# A nanobody against an IrrE N-terminal-like domain

A tyrosine on a β-strand stands out in the binding site of this target, a bacterial IrrE N-terminal-like domain-containing protein. Around it lie polar loops and helices bearing hydrophobic side chains. The binder was a 125-residue nanobody, numbered sequentially along its chain rather than by an antibody scheme. Nothing was measured: all structures and outcomes here were computed.

Target: MGYYEKGIALELAKKFQTTNPFEIAEHLKIHVFYKNLHPSIMGFYKNYEGNQYICINENLNAQEQIITCSHELGHCLMHKDVNTPFLRTNTFLSVDKFERQANLFAVELLVPDENWHAYATELITINAISKHTGIPEDLLLLKYKKLSRFLV

Starting design: QVQLVESGGGLVQTGGSLRLSCAASGRTSRIFTMGWFRQAPGKEREFVSSINSFPGGTFYANSVKGRFTISRDNAKNTVYLQMNSLKAEDTAVYYCAATLRFNGRFRDPSLINYWGQGTQVTVSS

At the start, the binder's CDR1 hydrogen-bonded to the target's backbone, S29 at A62 and R30 at E58, while F32 rested on target F22, A62, Q65 and I66. In CDR2, F54 touched target I135. In CDR3, the L100 backbone bonded to target Q65, R101 lay against target Y34 and formed a salt bridge with E58, and F102 covered target F22, E23 and E26.

Each step applied binder edits to the working design, the best one so far, and was compared with it.

## 1. P55V+R101K

The model computed weaker binding for P55V+R101K. In CDR2, P55 had only grazed target T19, whereas valine packed against target I66 and L110. K101 stayed on target Y34 but lost the salt bridge to E58. Lysine keeps arginine's charge but has less reach, and the lost pairing may have outweighed the new packing.

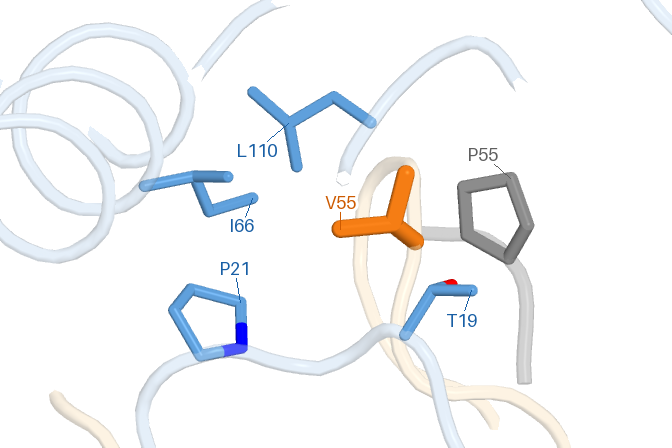
P55V near target T19, I66 and L110, with the old side chain gray, the new one orange and target residues blue. Throughout, dashed lines are the polar contacts of just the one model drawn; the description keeps to bonds found in a majority of the models.

## 2. F54Y+P55K

F54Y+P55K made the predicted interaction much weaker. The edits added a hydroxyl to the ring that had touched target I135 and replaced a rigid proline with a flexible, charged residue. The model could not place the variant reliably, leaving the cause unknown.

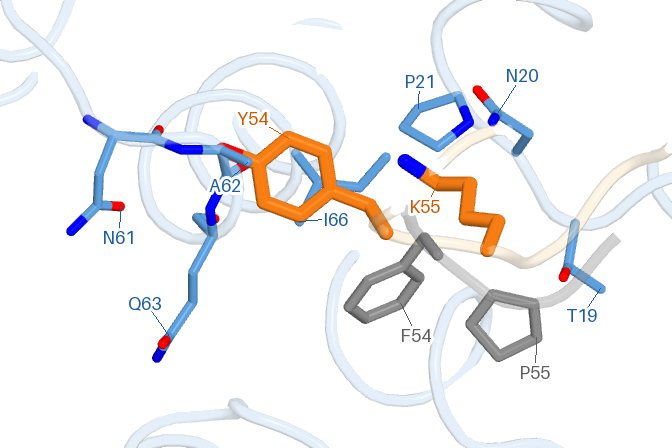
F54Y+P55K laid onto the earlier pose, near target T19, N20 and I66.

## 3. P55K+R101K

P55K+R101K was a probable large impairment. It combined lysine near target T19 with removal of the arginine that had paired with target E58. No dependable pose emerged, and both edits had so far appeared only alongside others, so neither could be singled out.

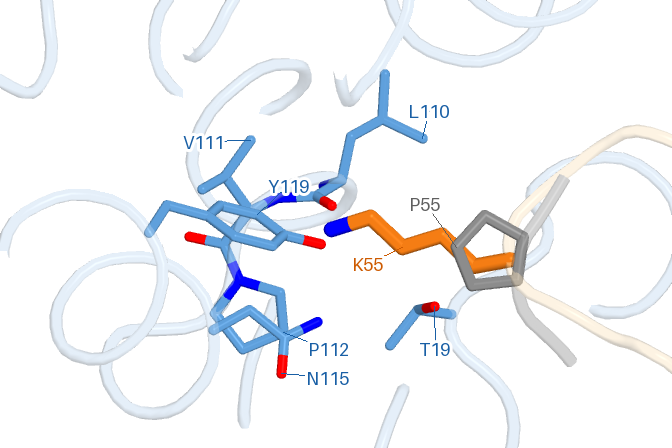
P55K laid onto the earlier pose, near target T19, L110 and N115.

## 4. L100V+R101K

By the model's reckoning, L100V+R101K bound far more weakly, with no settled pose. Binder L100 had bonded to target Q65 through its backbone, which valine could also do in principle, although β-branching restricts a loop's shape. R101K had now featured in several losses, casting suspicion on it.

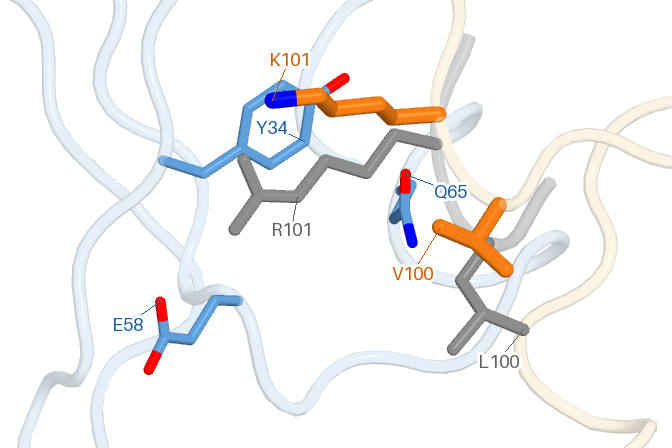
L100V+R101K with target Y34, E58 and Q65.

## 5. G57N+L100P

The predicted interaction suffered badly with G57N+L100P, and the binder's position became uncertain. G57 in CDR2 had only brushed target E23, but glycine permits turns that other residues resist. Proline removes the backbone NH and constrains the chain, which might have disturbed the bond from binder position 100 to target Q65.

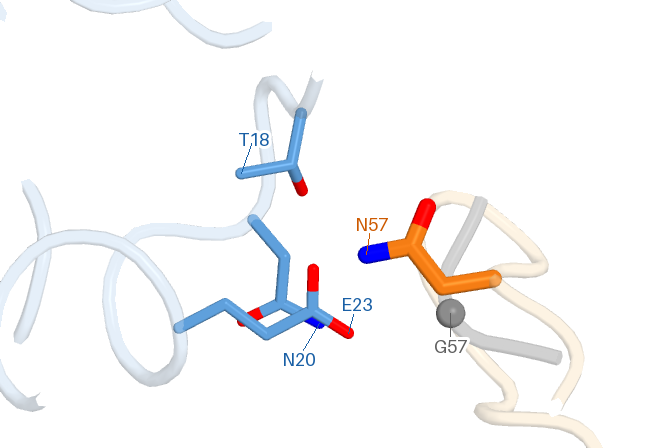
G57N laid onto the earlier pose, near target T18, N20 and E23.

## 6. F32M+P55I+G57R

F32M+P55I+G57R was predicted to underperform the working design. Methionine replaced the ring lying on target F22, A62, Q65 and I66, and larger side chains went into marginal CDR2 positions near target T19 and E23. Without a trustworthy pose, contacts could not explain the loss.

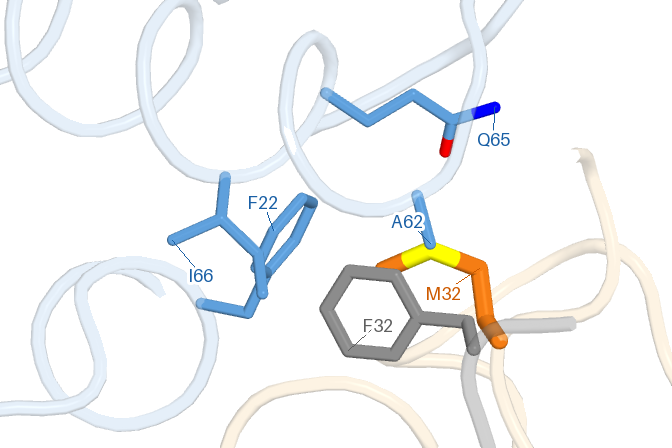
F32M with target F22, A62, Q65 and I66.

## 7. S29V+F54W

Much weaker binding was computed for S29V+F54W. Binder S29 had made a backbone-to-backbone bond with target A62, and F54 had touched target I135. Both replacements were bulkier and might have fitted poorly, but the model found no convincing arrangement. The starting sequence remained the working design.

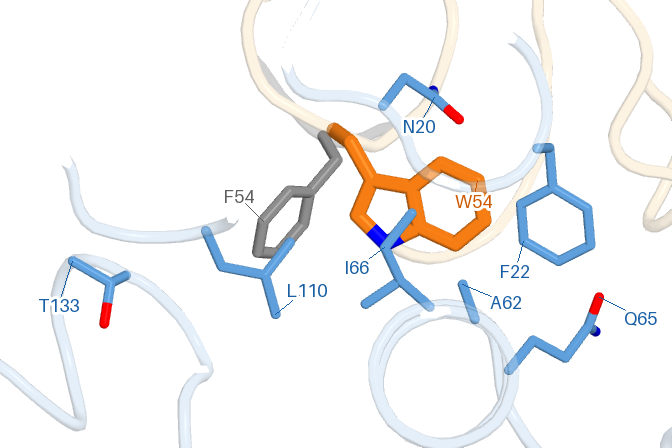
F54W laid onto the earlier pose, near target F22, I66 and L110.

## 8. S29D+F102Y

S29D+F102Y made the predicted interaction much stronger and became the working design. Binder D29 kept the backbone bond to target A62 and added packing against N61. Binder Y102 stayed on target F22 and E26, left E23, and gained a hydrogen bond to E26 and a backbone bond to Y34. Binder F54 also moved from target I135 to T19, N20 and P21.

Tyrosine seems suited to this mixed surface, offering a ring and a polar tip, although its share of the gain could not be separated from the aspartate's.

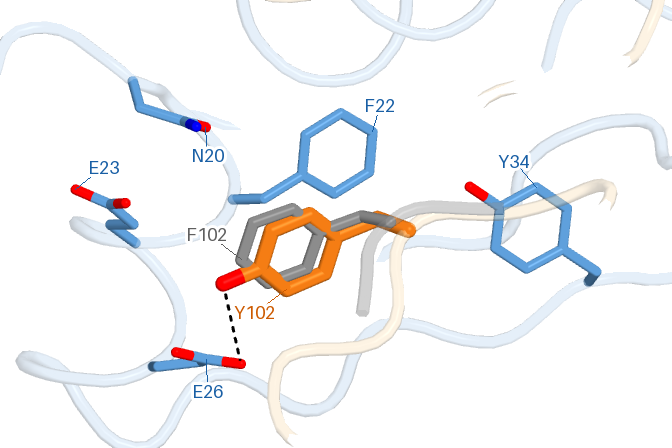
F102Y with target F22, E23, E26 and Y34.

## 9. R101L+Y102N

R101L+Y102N was a probable severe impairment and had no reliable pose. Leucine could not form a salt bridge with target E58, and asparagine lacked the ring that had covered target F22. Either loss could have loosened CDR3.

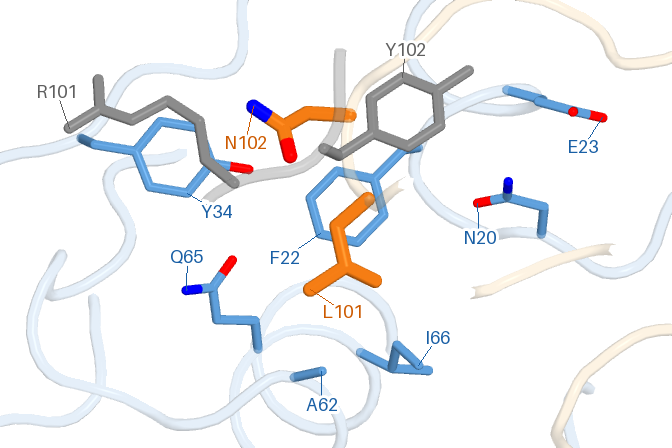
R101L+Y102N with target F22, Y34 and Q65.

## 10. F32T+P55K

The model rated F32T+P55K a stronger binder, and both edits were kept. Binder T32 touched only target A62. Binder Y102 gave up target E26 and took over A62, Q65 and I66, apparently using the room left by the old phenylalanine. Where proline had made no lasting contact, binder K55 hydrogen-bonded to target T19 and the L110 backbone.

P55K had been part of the losses in steps 2 and 3, so its effect probably depended on the accompanying residues.

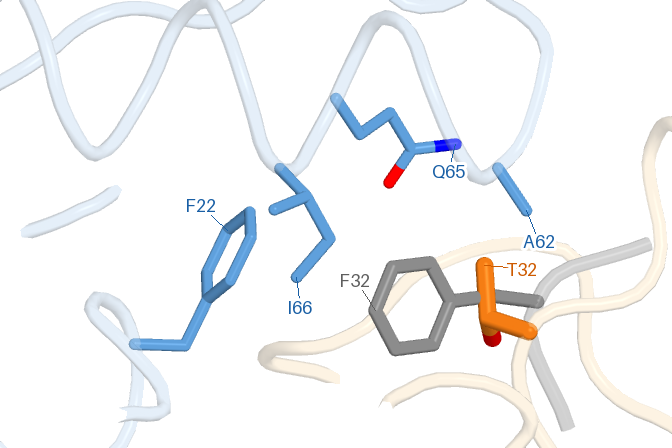
F32T with target F22, A62, Q65 and I66.

## 11. F54Y+K55I+R101Y

The predicted interaction suffered with F54Y+K55I+R101Y. Binder F54 had by now been resting on target T19, N20, I66 and L110, but tyrosine sat on A62, Q63 and I66 and bonded to Q63. Binder I55 traded lysine's hydrogen bonds for packing on target N20 and I66. Binder Y101 touched target Y34 and E58 without a salt bridge. New bonds elsewhere, including one from binder R30 to the target L60 backbone, apparently did not compensate.

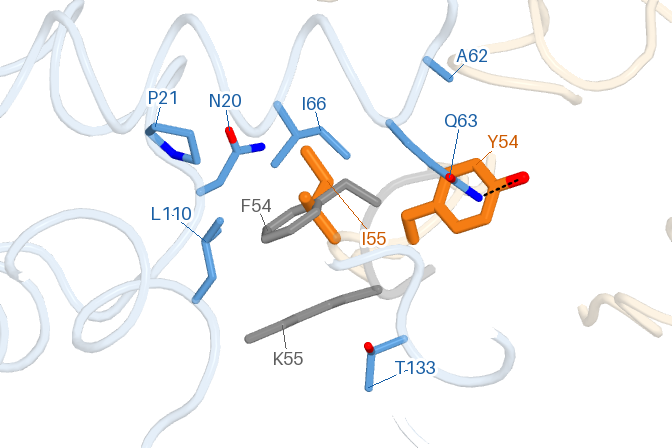
F54Y+K55I with target N20, Q63, I66 and L110.

## 12. R30Y+N103S

R30Y+N103S was predicted to fall far short of the working design. Binder Y30 lay against target N61 but lost arginine's bond to the E58 backbone. In CDR3, N103 had bonded to the target V32 backbone and packed on V32 and Y34; the shorter serine made no stable contact. The pose shifted, and binder F54 and K55 let go of target T19, suggesting that one or both replaced residues had helped orient the nanobody.

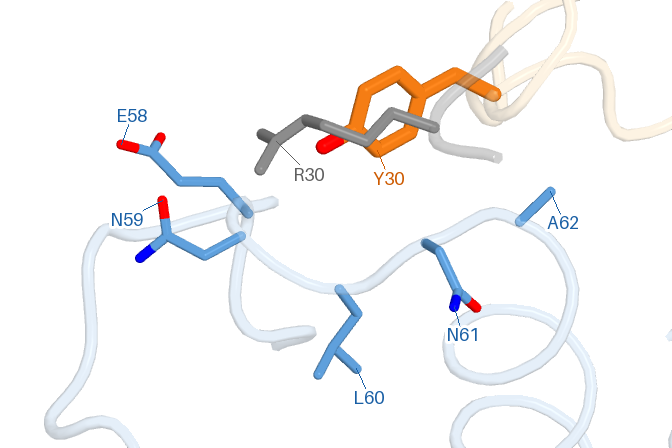
R30Y beside target E58, N59, L60 and N61.

## 13. F54V+L100Y+N103W

Computed binding was far weaker for F54V+L100Y+N103W. Binder V54 touched only target Q63 and I66, while Y100 kept the backbone bond to target Q65. Binder W103 left target V32 for F22, A62 and I66 and bonded to Y34 and Q65. Binder Y102 lost target F22, A62 and its bond to Y34. The tryptophan seems to have displaced its neighbour, so its new contacts came at a price.

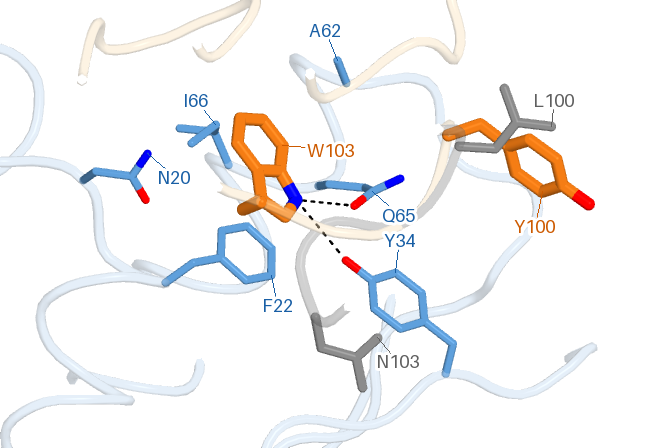
L100Y+N103W with target F22, Y34 and I66, the old binder laid onto the new pose.

## 14. N52I+F54Y+R107S

N52I+F54Y+R107S strengthened the predicted interaction, and all three edits were carried forward. Binder Y54 kept the packing on target T19, N20, I66 and L110 and added hydrogen bonds to T19, including its backbone. Binder I52 only skimmed target N20 and E23, and position 107 made no steady contact before or after.

The hydroxyl offered the clearest explanation, though it was not isolated. F54Y had appeared in the losses of steps 2 and 11, where P55K lacked the later edits or lysine was replaced, so context likely mattered.

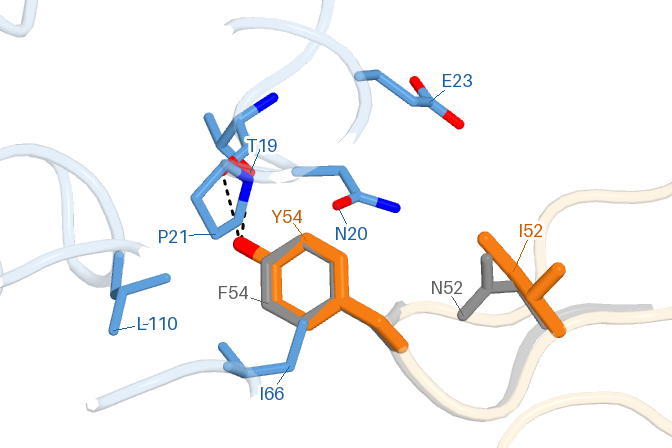
N52I+F54Y with target T19, N20, I66 and L110.

## 15. Y54T+K55E

Y54T+K55E was a probable major impairment. Binder T54 retained only target I66, and E55 lost lysine's bond to target T19 without finding another partner. Shrinking the ring and reversing the neighbouring charge left T19 unengaged, a plausible cause of the loss.

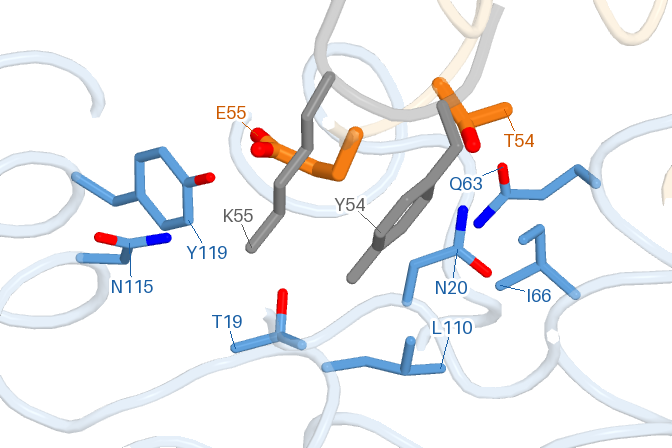
Y54T+K55E with target T19, N20, I66 and L110.

## 16. L100M+R101D+Y102Q

By the model's estimate, L100M+R101D+Y102Q bound far more weakly and could not be positioned with confidence. Methionine could in principle have kept the backbone bond to target Q65. However, aspartate put a negative charge where arginine had paired with target E58, and glutamine removed the ring from target F22 and I66. Both changes probably hurt.

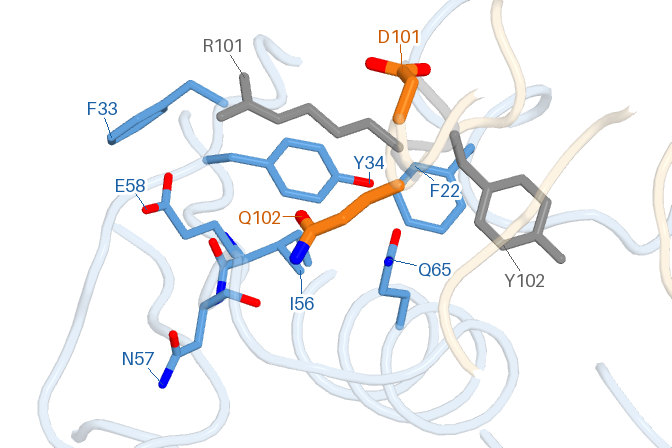
R101D+Y102Q laid onto the earlier pose, near target F22, Y34 and E58.

## The resulting design

The best design came from step 14 and carried S29D+F32T+N52I+F54Y+P55K+F102Y+R107S. It was predicted to bind far better than the start, with a confidently modelled interface.

Final design: QVQLVESGGGLVQTGGSLRLSCAASGRTDRITTMGWFRQAPGKEREFVSSIISYKGGTFYANSVKGRFTISRDNAKNTVYLQMNSLKAEDTAVYYCAATLRYNGRFSDPSLINYWGQGTQVTVSS

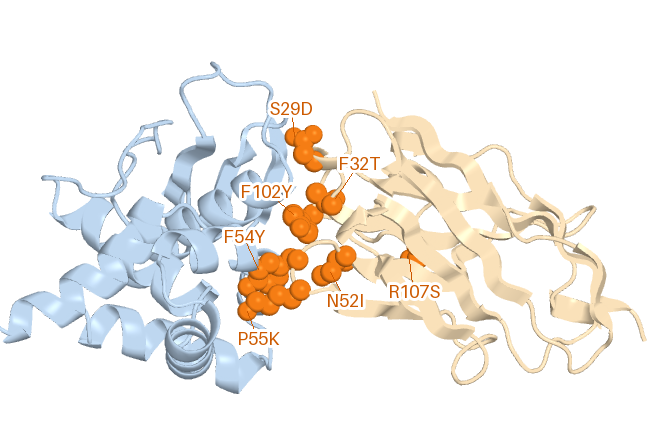
The final complex, with the target pale blue, the binder pale orange and side chains that differ from the start as orange spheres.

## What the target wants

Edits always came in groups, so these preferences are inferences. In CDR3, the predictions favored arginine at 101 against target Y34 and E58, tyrosine at 102 over target F22, A62, Q65 and I66, and asparagine at 103 beside the target V32 backbone. L100 contributed a backbone bond to target Q65.

In CDR2, they favored tyrosine at 54, covering target I66 and L110 while bonding to T19, with lysine beside it at 55. In CDR1, they favored aspartate at 29 against target N61 and A62, arginine at 30 reaching the target E58 backbone, and a small residue at 32 that left room for binder Y102.

The predictions argued against replacing binder R101, even with lysine, and against removing the rings at 54 or 102. Acidic residues at 55 or 101 and a bulky one at 103 also appeared only in designs predicted to bind much more weakly.